# Reshaping a nanobody interface against a PilZ domain protein

The target is a PilZ domain-containing protein from Alkalimarinus, possibly just one domain of it. The binder is a 116-residue nanobody.

Target sequence: MPLAAEKRKHPRIKVSFDVEVRHPLNGVAHYQTRDMSDTGMFVISKASEIVAQEGEIVRVLIETASFVEPMTVDMRVVRHTSDGKALSFI

Starting nanobody: QVQLQESGGGLVQAGGSLRLSCVASGRSISNNSVVWFRQAPGKERKFVAAIIRGLLVYAESVKGRFTISRDNAKNTVHLQMNSLKPEDTAVYYCHSYDSRYDEDYWGKGTQVTVSS

This is the structural model for those sequences.
């Protein structure tokens, strides 16, 4: 049994596909993902591109790409960083 | 409480096909994320294909050749691998995350060897 400090966390997979992030009042923005996991995704953006504040819920459209099915999900904005935004599935 | 067991690996000639299975025992994984990884000797474990919240996602190197699918009646996730190449040679592992319990599970892996 591995040590507690060695617990495998939600492995991140590096994938790049287009998403549309829609805030109910502030409009839409388009990003590409950097990675995703079982619990969410990280999208690439400039720090100044803020459509939704931390803690807010956005509607994310996963745009048609050659390796994913189109879908729409609600996500919570977890964090803004200098190179992107962390979003979690609800 | 969940154990994952991969099967279906083996030796196959380039251009051939294999179908891997990841069978869960214990609780159902029907609502879990499932990710296949592979690891060649001396290399880092790499992503292959995943079902995450209903999304089907593939590594670029396998797109069009591999298909991930789920059979909830058998508590199983499959990886159909077609047009196999020697560079697909690796141990393949399945991983499942159950958000209801915040639990991660890994299988022990199954060897795939593709001869030229």
């Amino acid at each position: 049994m591995p040590l507690a400090a060695e617990k495998r966390k939600h492995p991140r997979i590096k994938v790049s596909f287009d998403v549309e992030v829609r805030h109910p009042l502030n409009g839409v923005a388009h990003y590409q993902t950097r990675d995703m996991s079982d619990t969410g995704m990280f999208v690439i953006s400039k720090a100044s591109e803020i459509v939704a504040q931390e803690g807010e819920i956005v509607r994310v459209l996963i745009e048609t790409a050659s390796f994913v099915e189109p879908m729409t999900v609600d996500m919570r904005v977890v964090r803004h960083t200098s190179d992107g935004k962390a979003l979690s599935f609800i | 409480q969940v154990q994952l067991q991969e099967s279906g690996g083996g030796l196959v000639q380039a251009g051939g096909s294999l179908r891997l299975s990841c069978v869960a025992s214990g609780r159902s994984i029907s609502n879990n994320s499932v990710v296949w990884f592979r690891q060649a000797p001396g290399k880092e474990r790499k992503f292959v294909a995943a079902i995450i919240r209903g999304l089907l996602v593939y590594a670029e190197s396998v797109k069009g050749r591999f298909t991930i699918s789920r059979d909830n009646a058998k508590n199983t996730v499959h990886l159909q691998m077609n047009s196999l190449k020697p560079e697909d040679t690796a141990v393949y592992y399945c991983h499942s995350y159950d958000s209801r319990y915040d639990e991660d599970y890994w299988g022990k892996g199954t060897q795939v060897t593709v001869s030229s």

The site on the target combines a largely hydrophobic strand surface, including I13, V15, F17, M36, I62, M71 and F89, with a more polar loop region around K9, H10, P11, D38 and T39. Every structure and outcome here comes from computational prediction rather than measurement.

The nanobody, numbered sequentially rather than by an antibody scheme, starts with framework residues F37, F47 and W106 covering target P11, I13 and V15. In CDR2, I52, R53 and L55 cover target M36, I62 and F89, while H95 and Y97 of CDR3 meet the loops. Each design is made from the best so far, the incumbent, and compared with it.

## Design 1: G54W and L56I

Together, G54W and L56I in CDR2 leave predicted stability about the same, and neither is kept. G54 only grazes target M71, whereas the tryptophan lies against M71 and V73. Position 56 stays marginal, brushing target V68. The added hydrophobic contact brings no evident net benefit.

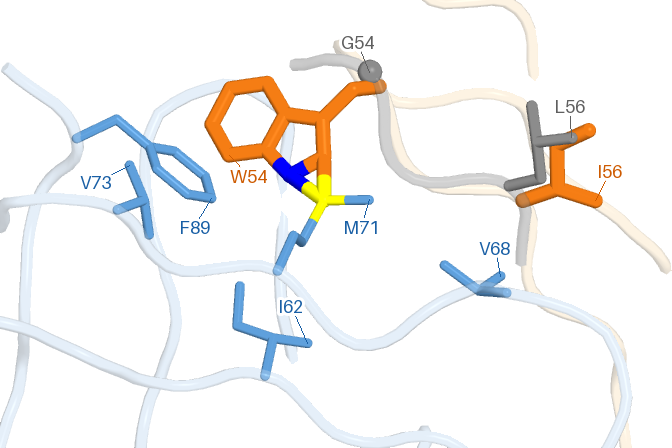
G54W and L56I, with old side chains in gray and new in orange, near target V68, M71 and V73 in blue. In every panel, a dashed line is a polar contact in that particular model; the text counts only contacts that most of the models share.

## Design 2: I52Y and Y97D

The pair I52Y and Y97D is predicted to destabilize the complex strongly. In the incumbent, I52 rests on target M36, S37 and F89, and Y97 on target H10, D38 and T39. The variant cannot be placed reliably. Crowding at 52 and a new negative charge beside target D38 are both plausible causes.

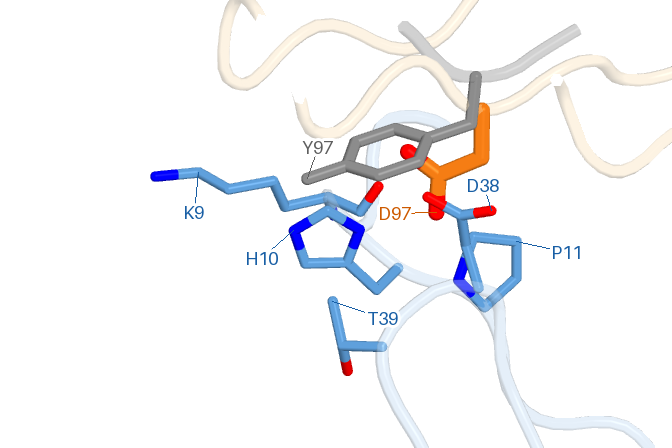
Y97D shown with target H10, D38 and T39.

## Design 3: L55F and V57A

Combining L55F with V57A makes little difference to predicted stability, so the incumbent stays. The phenylalanine keeps the leucine's contacts with target M36 and I62 and adds F17 and M71. Position 57 trades target V15 for F17, and binder I52 loses target M36. Gains and losses may simply cancel.

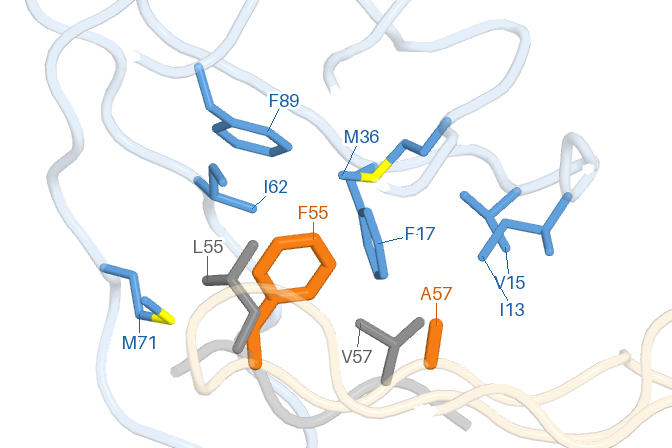
L55F and V57A among target V15, F17, M36, I62 and M71.

## Design 4: I52Q

On its own, I52Q is predicted to destabilize the complex severely. No dependable binding geometry remains to inspect, but the mutation puts an amide where a branched hydrocarbon meets target M36 and F89. Burying a polar group there probably costs hydration without offering a good hydrogen bond in return.

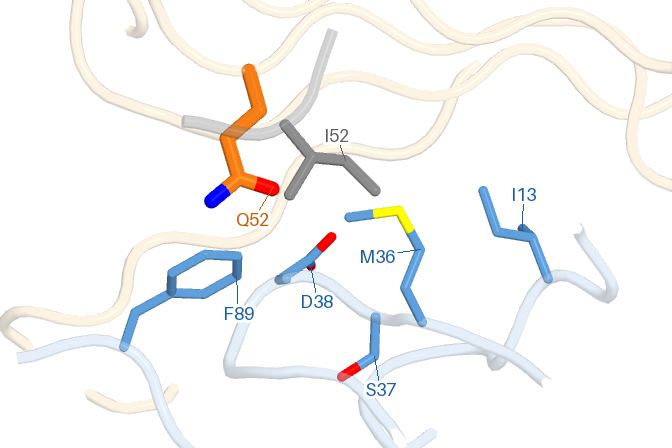
I52Q, laid onto the earlier design's pose, beside target M36, S37 and F89.

## Design 5: I52R and Y97E

A large destabilization is predicted for I52R with Y97E, and the nanobody's placement is again uncertain. Arginine would bring charge against target M36 and F89, while glutamate would replace the ring beside target D38 with a like charge. Either could be responsible.

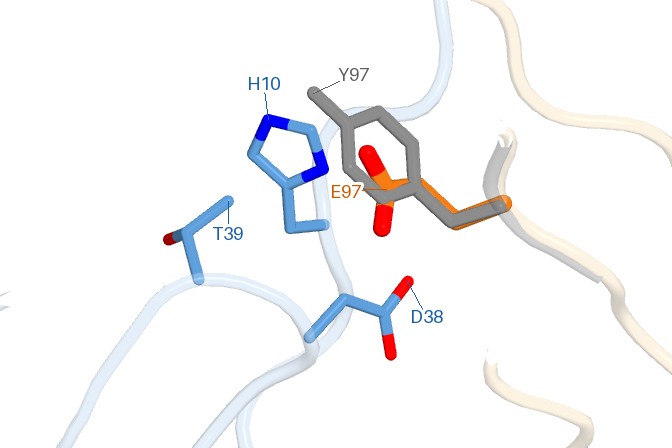
Y97E, superimposed on the earlier design's pose, with target H10, D38 and T39.

## Design 6: R53K and L56I

R53K with L56I is predicted to stabilize the complex, and this design becomes the incumbent. Lysine stays against target F89 but lacks the arginine's hydrogen bond to the target I90 backbone, and I56 only skims target F67. Farther away, binder H95 gains a hydrogen bond to the backbone of target K9. The nanobody may be seated a little differently, though neither mutation can be credited alone.

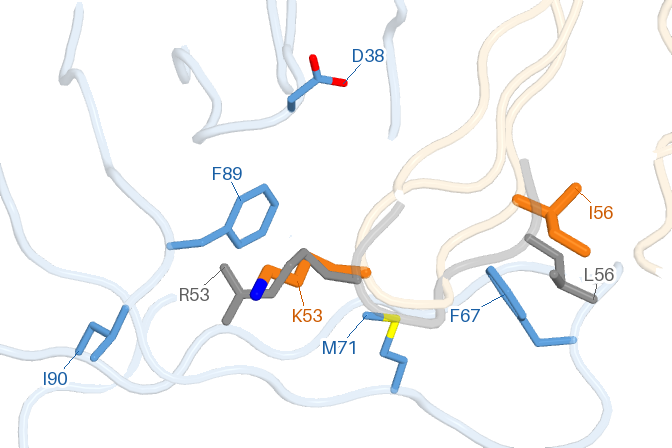
R53K and L56I with target F67, F89 and I90.

## Design 7: D102L

D102L, in CDR3, is predicted to destabilize the complex and is dropped. The incumbent's aspartate holds target K9 through a salt bridge and a backbone hydrogen bond. Leucine makes neither and hardly reaches the lysine, which suggests that this polar pairing is useful.

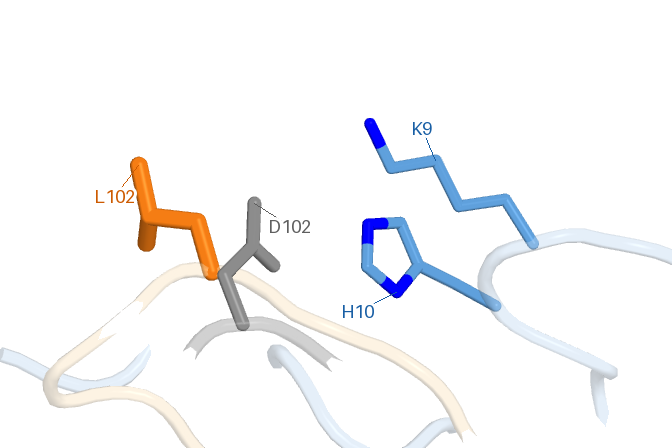
D102L beside target K9 and H10.

## Design 8: V35L

The CDR1 mutation V35L is predicted to stabilize the complex and is carried forward with K53 and I56. Valine lightly touches target I13 and D38, leucine only I13, and binder S33 stops resting against target D38. These contacts do not explain the improvement.

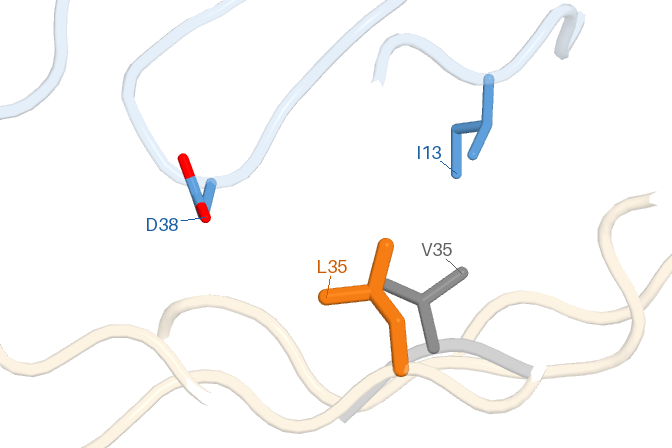
V35L near target I13 and D38.

## Design 9: K53M and I56L

With K53M and the reversion I56L, predicted stability is essentially unchanged, and the incumbent stands. Methionine lies on target F89 as lysine does, while position 56 loses its faint contact with target F67. The nonpolar stem at 53 may matter more than its charge.

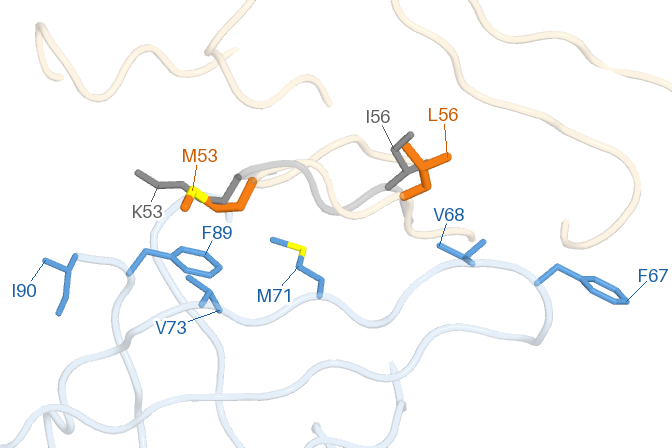
K53M and I56L with target F67, V68 and F89.

## Design 10: I52L and H95R

Introducing I52L and H95R is predicted to destabilize the complex greatly, leaving no trustworthy pose. In the incumbent, I52 sits against target M36, D38 and F89, and H95 lies on target P11 while bonding to the K9 backbone. Leucine branches differently and arginine is much longer than histidine, so either might spoil the fit.

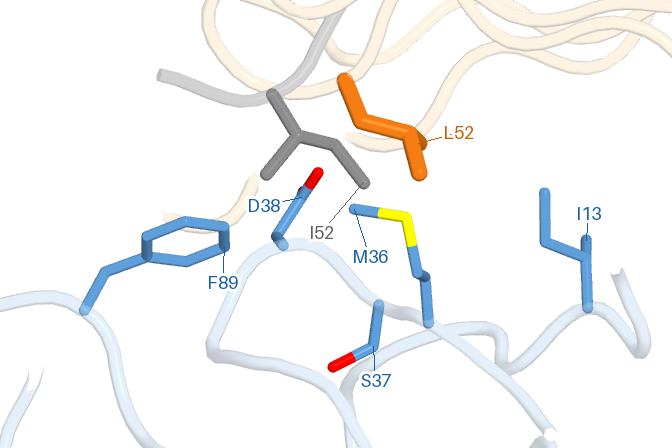
I52L next to target M36, D38 and F89.

## Design 11: I56L and D102E

I56L paired with D102E is predicted to be strongly destabilizing. L56 settles against target V68, but E102 loses the salt bridge to target K9 while keeping the backbone hydrogen bond. Binder H95 also loses its bond to that lysine's backbone. Since I56L is tolerated in design 9, suspicion falls on the glutamate.

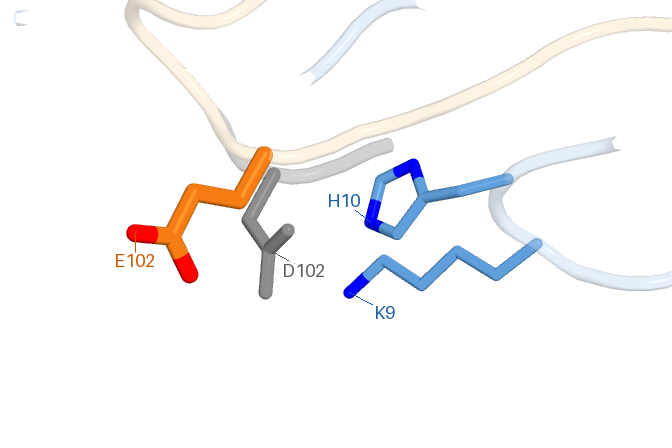
D102E alongside target K9 and H10.

## Design 12: I52Y and H95Y

The double mutation I52Y and H95Y is predicted to destabilize the complex sharply. With no credible arrangement of the two proteins, new contacts cannot be read. The larger rings may not fit where I52 meets target M36 and F89, or where H95 meets target P11.

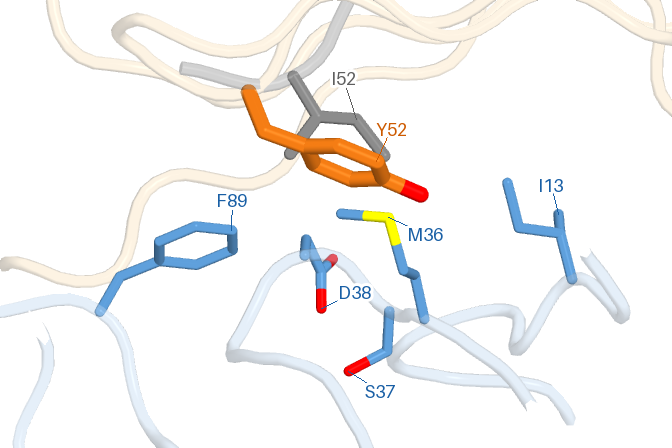
I52Y shown with target M36, S37, D38 and F89.

## Design 13: E103I

E103I, in CDR3, is predicted to destabilize the complex. The glutamate has no persistent contact with the target, and isoleucine merely brushes target K9, so direct contacts offer little explanation. Losing a negative charge near that basic loop is one possibility.

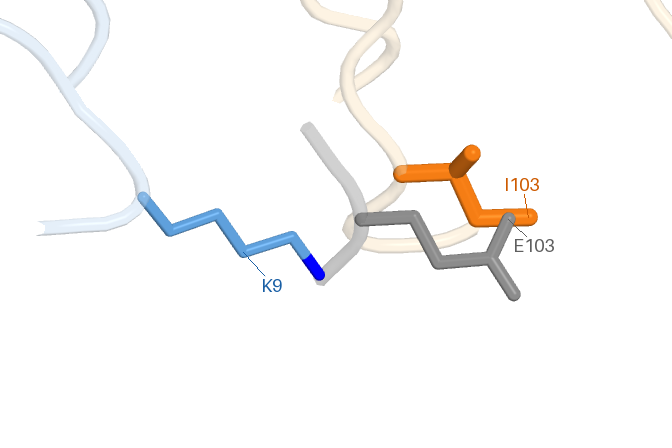
E103I near target K9.

## Design 14: K53Y and D102Q

For K53Y with D102Q, the prediction is a large destabilization. Tyrosine preserves the contact with target F89. Glutamine keeps the backbone hydrogen bond to target K9 but, being neutral, cannot form the salt bridge, and binder H95 switches its hydrogen bond from target K9 to D38. The lost ion pair fits the other results at 102, although the tyrosine may contribute.

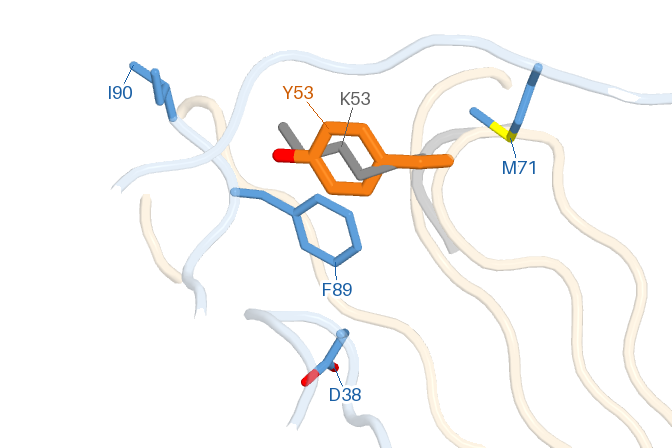
K53Y with target M71, F89 and I90.

## Design 15: D102E

D102E alone is predicted to destabilize the complex strongly, enough to account for design 11. The backbone hydrogen bond to target K9 again survives while the salt bridge disappears. Charge is conserved, so the extra methylene probably misplaces the carboxylate. The contacts do not reveal why leucine at this position, tried in an earlier incumbent, costs less.

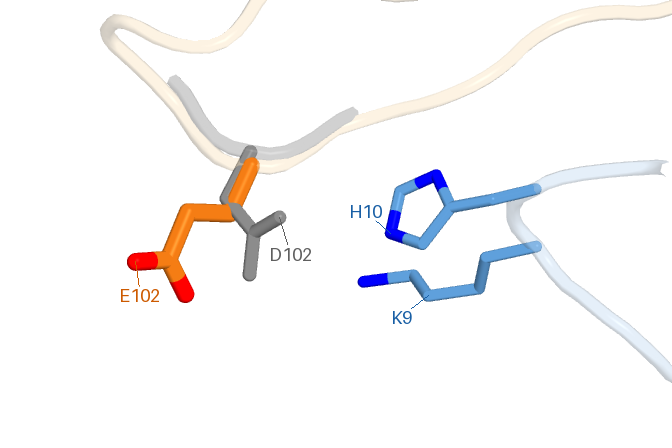
D102E shown with target K9 and H10.

## Design 16: L55F

Taken singly, L55F is predicted to destabilize the complex. In this incumbent, leucine contacts target F17, M36, I62, F67 and M71. The ring keeps M36 and I62 but exchanges the others for M41 and V73.

Elsewhere, binder S33 and K53 gain hydrogen bonds to target D38 and the I90 backbone respectively, binder V57 reaches target F17, and binder H95 loses its bond to target K9. The ring seems to force a readjustment. Its neutral showing in design 3 may reflect the smaller A57 or the different parent.

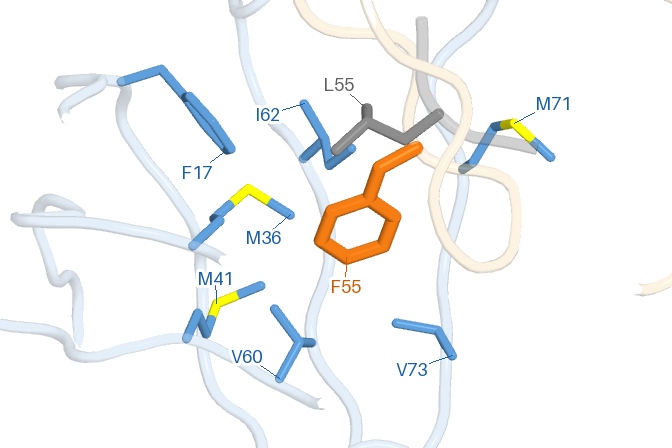
L55F among target F17, M36, M41, I62 and V73.

## Design 17: K53M and Y97D

K53M combined with Y97D is predicted to destabilize the complex severely. Methionine still rests on target F89, as in design 9, where it is tolerated. Aspartate gives up the tyrosine's contacts with target H10 and T39 and sits against the negatively charged D38. Lost packing and repulsion at 97 are the likelier causes.

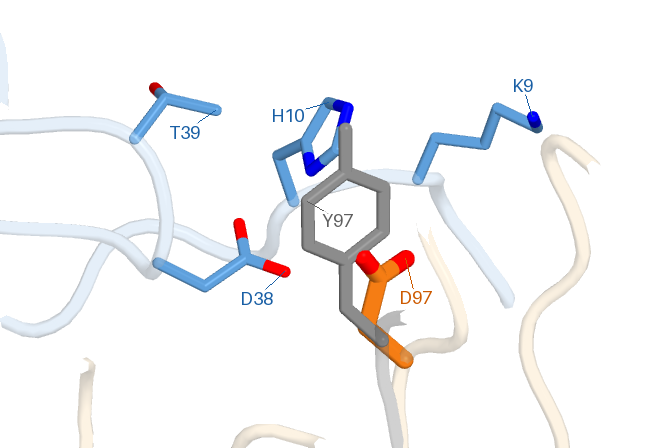
Y97D beside target H10, D38 and T39.

## Design 18: L55I and D104I

L55I with D104I is predicted to stabilize the complex, and both are kept. I55 retains target M36, I62 and M71, giving up F17 and F67 while reaching F89. I104 keeps the aspartate's contact with target K9 and adds H10. It also removes a charge that lies near target D38 in the starting design.

Binder S33 and H95 now hydrogen-bond to target D38, and binder V57 gains target F17. Backbone hydrogen bonds are lost between binder R45 and target E6, and from binder H95 and D102 to target K9, but the D102 salt bridge persists. Better packing and a friendlier setting for D38 may both help, though the two mutations cannot be separated.

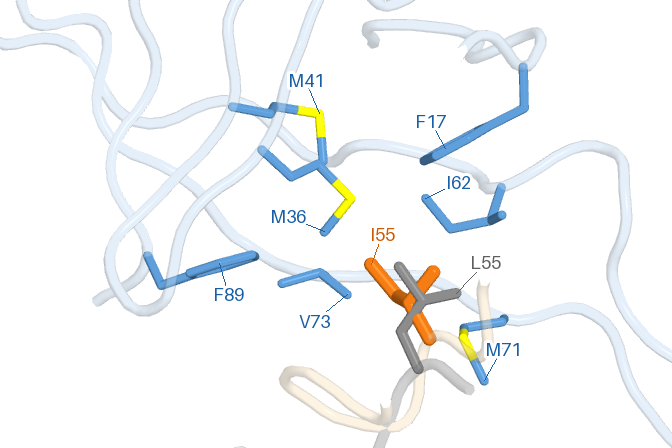
L55I among target M36, I62, M71 and F89.

## The resulting nanobody and what the target favors

Design 18 is the best overall. It carries V35L, R53K, L55I, L56I and D104I, has a confidently modelled interface, and is predicted to form a far more stable complex than the starting nanobody.

Final sequence: QVQLQESGGGLVQAGGSLRLSCVASGRSISNNSVLWFRQAPGKERKFVAAIIKGIIVYAESVKGRFTISRDNAKNTVHLQMNSLKPEDTAVYYCHSYDSRYDEIYWGKGTQVTVSS

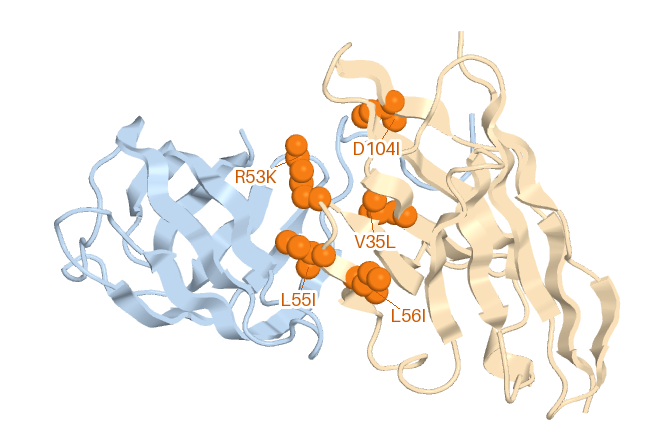
The whole final complex, with the target in pale blue, the nanobody in pale orange and side chains that differ from the start as orange spheres.

Over the target's strands, the predictions favor closely fitting hydrophobic side chains. Binder F37, F47 and W106, never varied, cover target P11, I13 and V15, and binder V57 meets target V15 and F17. Isoleucine suits binder position 52, against target M36 and F89, and an aliphatic residue suits 55. Binder position 53 appears to accept lysine or methionine, and leucine is preferred to valine at 35.

At the loops, the predictions favor precise polar partners on the binder: aspartate at 102 for target K9, tyrosine at 97 across target H10, D38 and T39, and S33 and H95 bonding to target D38. Isoleucine fits at 104, at least alongside I55. They argue against polar or bulky replacements at 52, larger residues at 95 (tested only with changes at 52), acids facing target D38, a hydrophobic swap of binder E103, and any replacement of binder D102 that gives up its salt bridge, even one as conservative as glutamate.